The target is a carboxypeptidase regulatory-like domain-containing protein from Halothiobacillus, possibly just one domain of it.

Target sequence: MNMRRLYSLVIAGALISTPMVWAAGPTASEEPAIKSLTPAEVASGALTPQVQGGVHFVSGGFGVEERAWLAAHAREFNTHLTFAVVPGGEFVADVPVRISDAKGASILEATSDGPQMFVQLPVGKYQVEATHDGQAIKRSFTVANARSVQITIGFKK

The starting binder was a 64-residue minibinder: EPRREPLSFEELSPADRAHVLAHRPLPPSADFSLRKRDPRLGRITFHFRREGDRRRVRIVVERP

Predicted complex (target, then binder):
Amino acid sequence: MNMRRLYSLVIAGALISTPMVWAAGPTASEEPAIKSLTPAEVASGALTPQVQGGVHFVSGGFGVEERAWLAAHAREFNTHLTFAVVPGGEFVADVPVRISDAKGASILEATSDGPQMFVQLPVGKYQVEATHDGQAIKRSFTVANARSVQITIGFKK
Amino acid sequence: EPRREPLSFEELSPADRAHVLAHRPLPPSADFSLRKRDPRLGRITFHFRREGDRRRVRIVVERP
């Protein structure tokens, strides 16, 4: 078995409204390569959700199969984080993440194995801090009942 | 500026070698790039690209 795989990535380069934004803007479900995968290929990207202190989460997306699996299971998690370089839109993997509540109490401390981390959080206000290559980026967000939260953490080039 | 150098597959950590190998044949729809920090090697960038009916990864590093 000697096959090595190359995946194509279209980088739009700007965080401007859909449909023309790729690496910095769209969720994994909007990545064109995901739409061409068979169900068996999606299943081959299966990830294992974890629990920390009652908080369910999963991370991955190193390859397109994992991103497709995450897109197919996105409804199970109300918080969807994506890590990328801006501008340019390269995905970023192996990202230490800390989520705290409005009082500053630690809710989750985990390293995202790939460019995506999905988390199920109670309704409330939170701050996420993600670190890449010595850069720490903080974002505040609110979890409500109606829709999932989509956050792209954009690291400088 | 840090120099971008080729990095061979064999120089990757075992975990990163497994990640590269685990990514199976995909439809020919998109190239992509993925970056991570490796404590030993520095900043690694993986460029996945389709080349005909084959798939390639090009790996570069900016050493610490």

The site included a target strand bearing Glu90 and Phe91, a loop bearing Phe62 and Gly63, and the helix beginning at Val64, with Asp94 and Asp133 adding negative charge. All structures and binding outcomes here were computed, and none was measured.

Each mutant carried one swap on the running best, initially the starting binder. A swap was carried forward only if it improved predicted binding.

## Mutant 1: L26I

Binder Leu26, in a loop, packed against target Val64. L26I was predicted to lower affinity sharply. No reliable pose emerged, so its contacts were unknown. Isoleucine is as greasy as leucine but branches nearer the backbone, which may have suited this loop poorly.

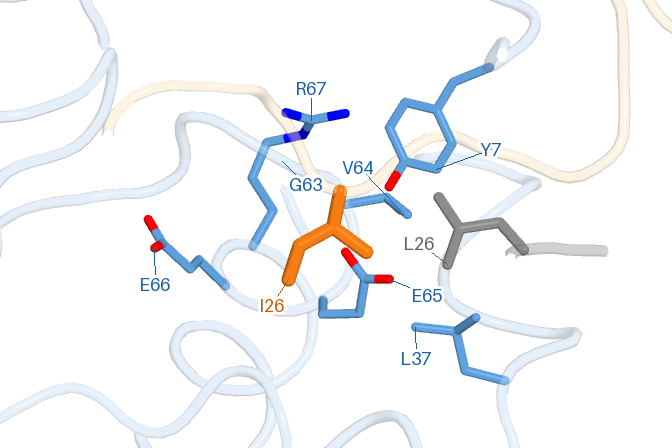
L26I near target Val64 and Glu65, with the old side chain gray, the new one orange and target residues blue. Dashes in these pictures mark polar contacts in a single prediction; some don't hold up in repeat predictions, and the text doesn't count them.

## Mutant 2: R55V

Binder Arg55, on the third strand, had no lasting contact with the target. My read on the R55V prediction was a large loss in affinity. The complex could not be modelled with confidence, and the contacts did not explain why.

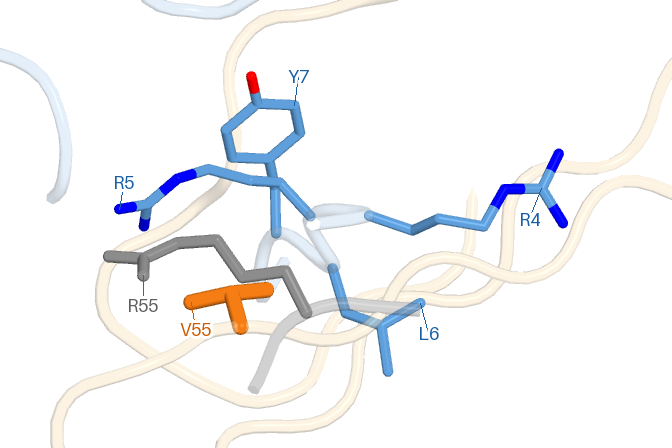
R55V with target Arg4, Arg5, Leu6 and Tyr7.

## Mutant 3: P25W

Binder Pro25, in the first helix, made no steady target contact. Carrying P25W, the modelled complex appeared as stable as the running best. Tryptophan only grazed target Glu41 and Glu65. As the pose shifted, binder His23 gained target Glu66 and binder Ser29 lost target Ala33, perhaps an even trade.

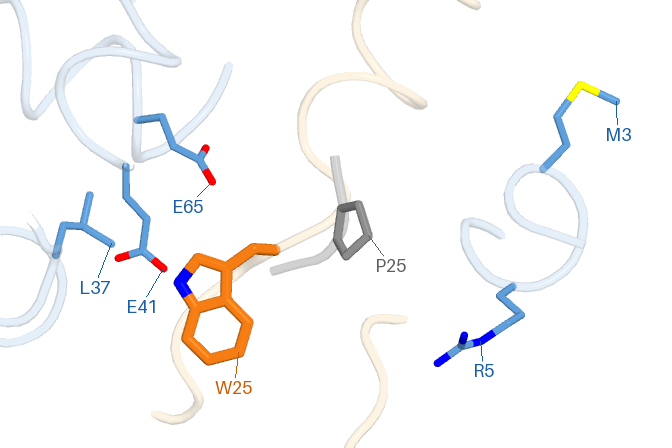
P25W with target Leu37, Glu41 and Glu65.

## Mutant 4: R24N

Binder Arg24, also in the first helix, just brushed target Glu65. The short version for R24N was much worse predicted binding, with no dependable pose. Losing a positive charge near the glutamate, or asparagine's poor fit to helices, might have contributed, but so faint a contact explained little.

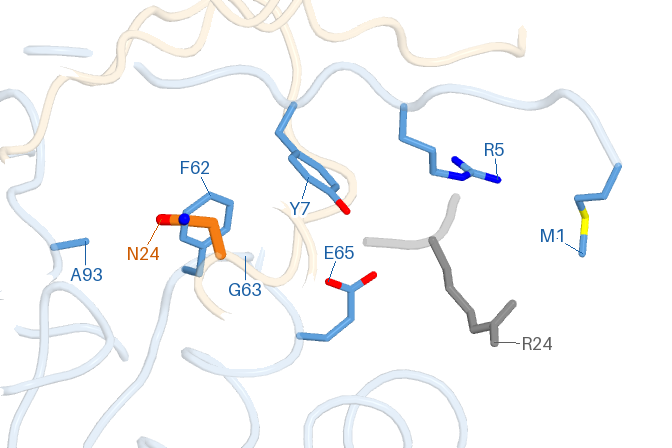
R24N with target Phe62, Gly63 and Glu65.

## Mutant 5: H23V

Binder His23, in the same helix, packed against target Gly63 and hydrogen-bonded to target Glu65. Under H23V, predicted binding held. Valine, which has no polar group to offer, lay against target Phe62 instead. In the shifted pose, binder Arg24 and Arg35 gained packing on target Glu65 and Val92, respectively, while binder Ser29 lost target Ala33. The new packing may have offset the lost bond.

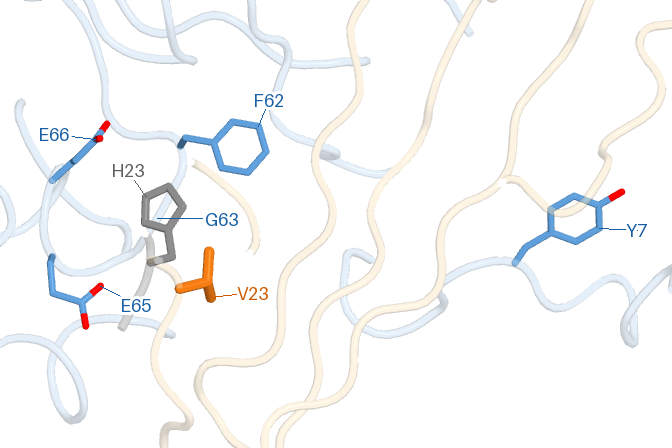
H23V with target Phe62, Gly63 and Glu65.

## Mutant 6: R49H

Binder Arg49, on the second strand, had no consistent target partner. With R49H, computed affinity stayed about where it was. Histidine found no partner either. The pose moved and binder Ser29 again left target Ala33, suggesting that this contact mattered little.

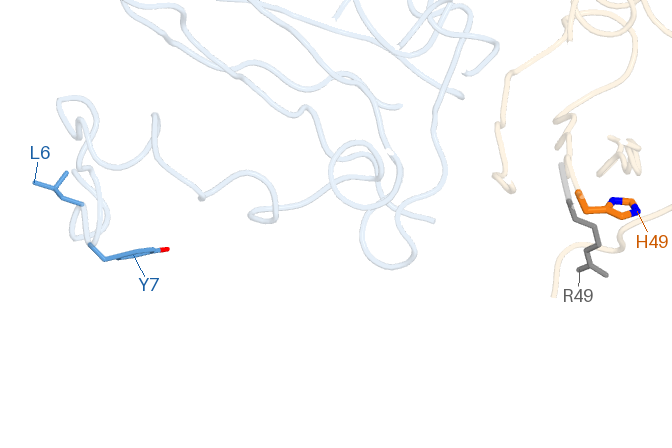
R49H with target Leu6 and Tyr7.

## Mutant 7: L34Q

Binder Leu34, on the first strand, nestled among target Phe62, Phe91, Ala93 and Pro115. L34Q came out as strongly affinity-lowering in the prediction and gave no trustworthy pose. Burying a polar amide costs its hydrogen bonds to water, and this nonpolar pocket probably offered nothing in return.

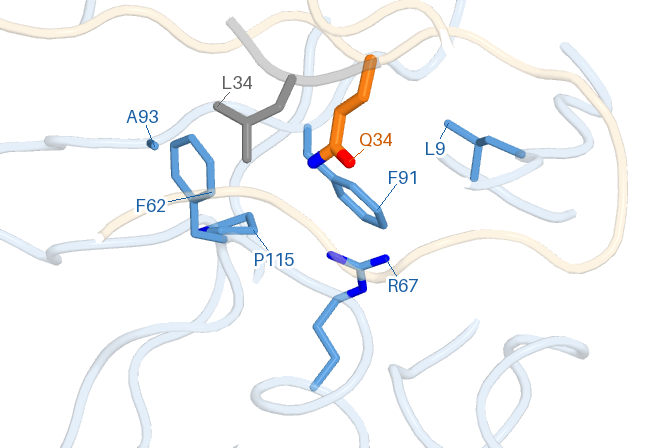
L34Q with target Phe62, Phe91, Ala93 and Pro115.

## Mutant 8: S33V

Binder Ser33 packed against target Glu90 and shared a backbone hydrogen bond with target Phe91. I read the S33V prediction as a loss in affinity. Both contacts survived in a shifted pose, where binder Arg24 gained target Glu65 and binder Pro27 replaced Ser29 against target Ala33. The contacts gave no clear cause, though a hydroxyl may suit the neighboring glutamate better than methyl groups do.

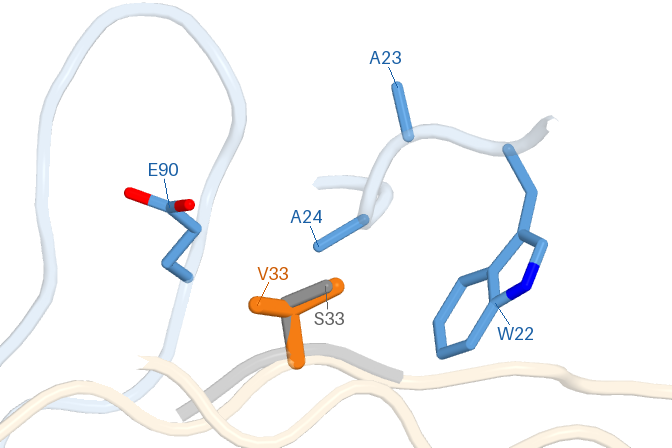
S33V with target Glu90, Trp22 and Ala23.

## Mutant 9: R55L

Binder Arg55 formed no steady target contact. Carrying R55L, the modelled complex appeared far less stable than the running best and had no convincing pose. Two hydrophobic replacements had now fared alike, hinting that arginine supported the binder's own fold or polar surface.

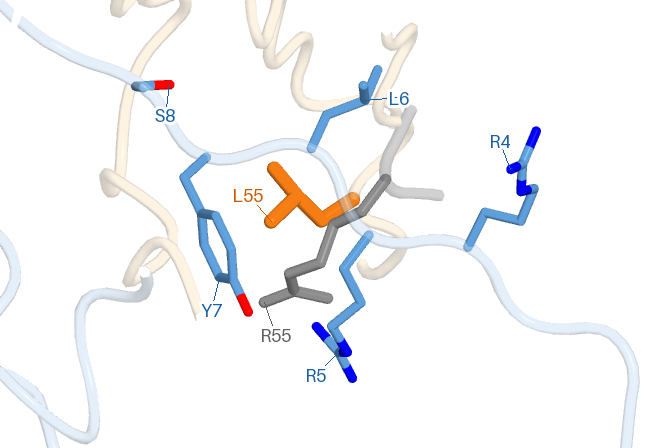
R55L with target Arg5, Leu6 and Tyr7.

## Mutant 10: H23Q

Binder His23 rested on target Gly63 and hydrogen-bonded to target Glu65. For H23Q, the prediction in brief was better binding, and this mutant became the running best. Glutamine packed against target Phe62, and the pose shifted, parting binder Ser29 from target Ala33. Valine had reached Phe62 without any benefit, so glutamine's length or polar tip may have made the difference.

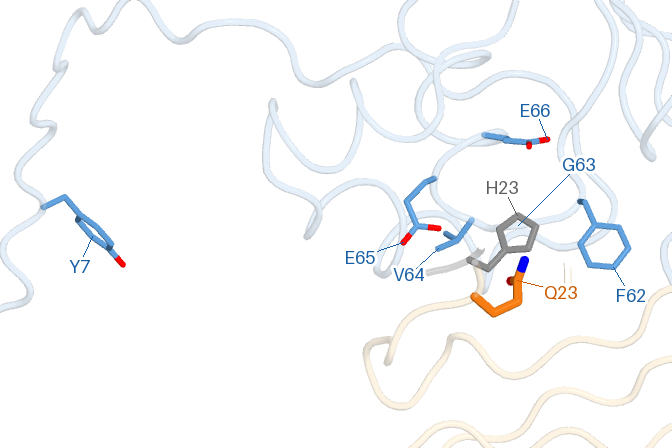
H23Q with target Phe62, Gly63, Val64 and Glu65.

## Mutant 11: F48R

Binder Phe48, on the second strand, packed against target Phe62. Under F48R, predicted binding worsened greatly, and no pose could be assigned with confidence. Arginine can stack on aromatic rings, but its charge was probably a poor substitute for a nonpolar ring in this cluster.

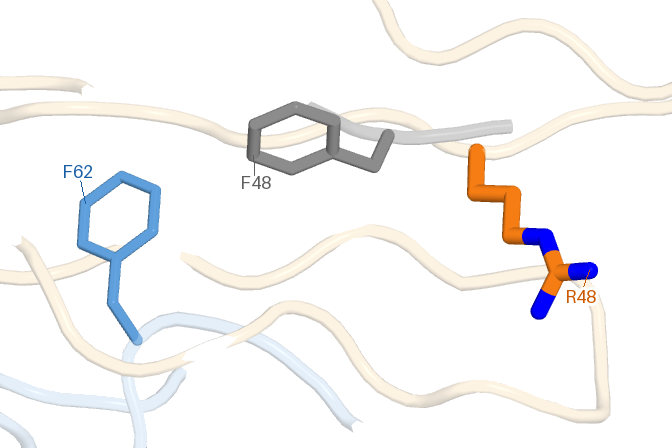
F48R with target Phe62.

## Mutant 12: L34F

Binder Leu34 occupied the pocket of target Phe62, Phe91, Ala93 and Pro115. With L34F, computed affinity fell steeply, leaving no reliable pose. Phenylalanine is nonpolar but larger and stiffer than leucine. Taken with L34Q, this suggested that the pocket selected for shape as well as greasiness.

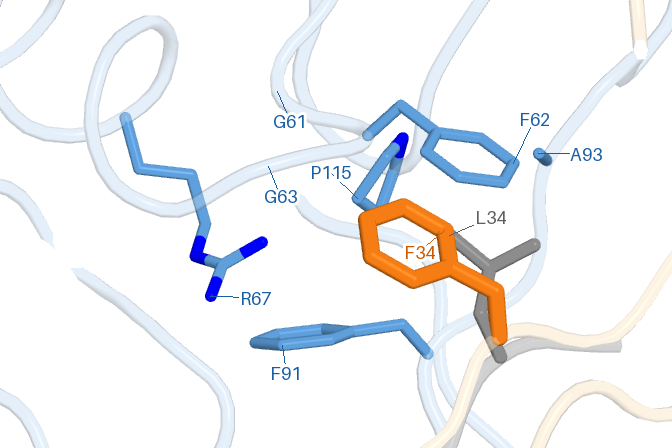
L34F with target Phe62, Phe91, Ala93 and Pro115.

## Mutant 13: F46W

Binder Phe46, on the second strand, also leaned on target Phe62. F46W was predicted to be severely affinity-lowering, and its pose was uncertain. Tryptophan kept the aromatic character, but its larger double ring may have crowded the cluster.

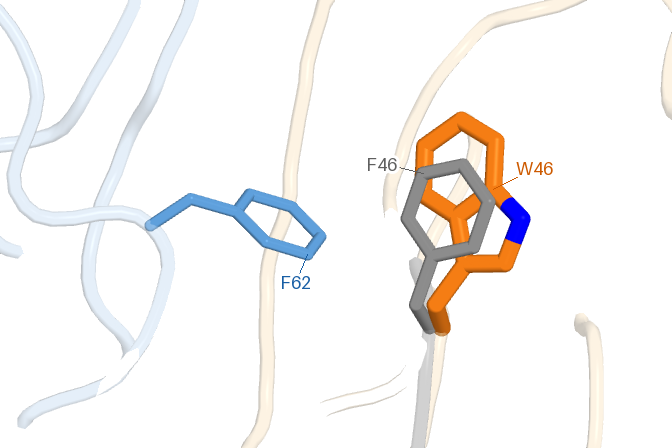
F46W with target Phe62.

## Mutant 14: P25F

Binder Pro25 had no steady hold on the target. My read on the P25F prediction was a large gain in affinity, and the swap joined H23Q in the running best. Phenylalanine made no steady contact either, but the pose shifted, bringing binder Gln23 onto target Gly63 and binder Pro27 onto target Leu37.

The benefit was probably indirect, through a resettling of the helix and following loop. Simply removing proline seemed insufficient, since tryptophan had not helped, although that swap was made before Gln23 was present.

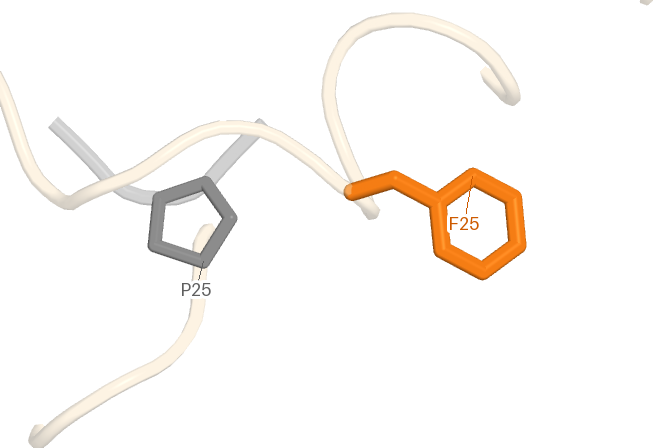
P25F, with no target residue close enough to be drawn.

## Mutant 15: R43K

Binder Arg43, on the second strand, formed a salt bridge with target Asp133. Carrying R43K, the modelled complex appeared less stable than the running best. Lysine kept the bridge, but the pose shifted and binder Arg35 lost its packing on target His132. Arginine's longer reach and broad charged tip may have held this region in better alignment.

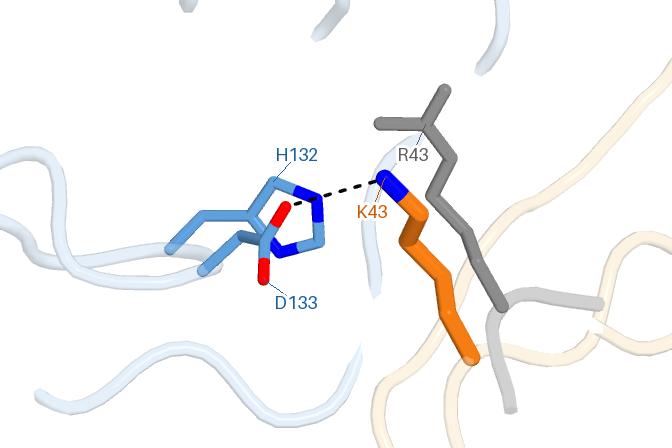
R43K with target His132 and Asp133.

## Mutant 16: F32M

In the running best, binder Phe32 on the first strand packed against target Val64, Arg67 and Phe91. The short version for F32M was weaker predicted binding. Methionine kept only the contact with target Phe91, probably because a slim, flexible chain could not span the surface that the flat ring had covered.

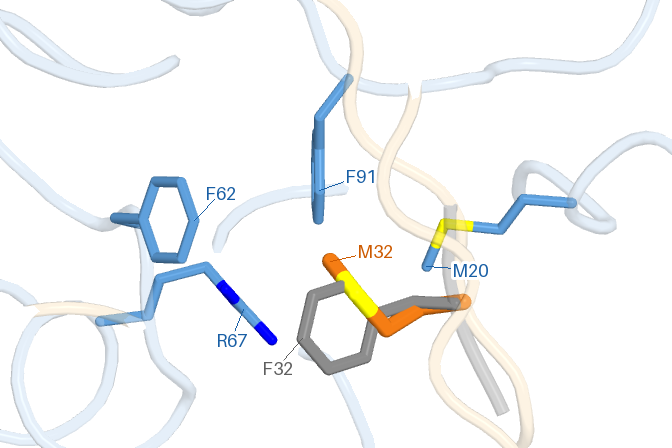
F32M with target Arg67 and Phe91.

## Mutant 17: F48S

Binder Phe48 lay against target Phe62. Under F48S, predicted binding became much worse, with no credible pose. Both small serine and long, charged arginine had fared badly here, suggesting that a sizeable nonpolar group was needed, whether for the interface or the binder's own core.

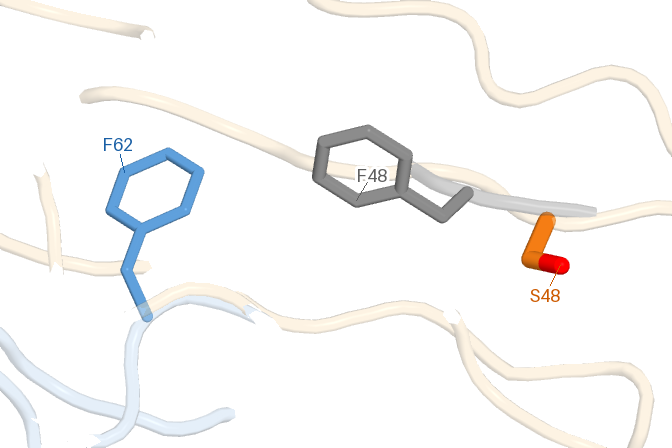
F48S with target Phe62.

## What this target wants

The best design overall carried H23Q/P25F. Its predicted binding was far better than the starting binder's, and its interface was modelled with confidence.

Final sequence: EPRREPLSFEELSPADRAHVLAQRFLPPSADFSLRKRDPRLGRITFHFRREGDRRRVRIVVERP

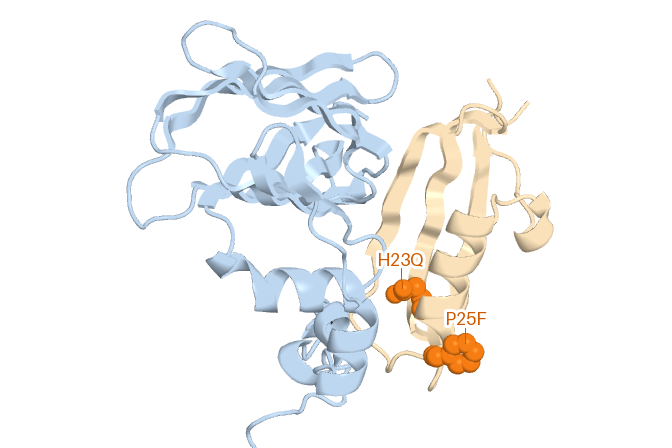
The whole final complex, with the target pale blue, the binder pale orange and the H23Q/P25F side chains as orange spheres.

The predictions favored a closely fitted nonpolar center. Binder Leu34 filled the pocket of target Phe62, Phe91, Ala93 and Pro115, while binder Phe46 and Phe48, together with His19, surrounded target Phe62. Binder Phe32 laid its ring across target Val64, Arg67 and Phe91.

Beside this center, binder Ser33 and Arg35 made backbone hydrogen bonds to target Phe91, and Arg35 also to target Ala93. Positive side chains met the acidic rim: binder Arg35 paired with target Glu90, binder Lys36 with target Asp94, and binder Arg37 and Arg43 with target Asp133. Of these four, only position 43 was varied, and arginine was preferred to lysine.

In the binder's first helix, the predictions favored glutamine at 23, which in the final model hydrogen-bonded to target Glu65 and the backbone of target Val64. They also favored phenylalanine at 25, despite its lack of steady contact. Just beyond, binder Leu26 and Pro27 packed against the patch formed by target Leu37, Glu41 and Glu65.

The predictions argued against polar side chains at binder positions 34 and 48, larger ones at 34 and 46, methionine at 32, and the beta-branched replacements tried at 26 and 33. They also favored keeping binder Arg24 and Arg55, which showed that a residue with little or no target contact could still be costly to swap.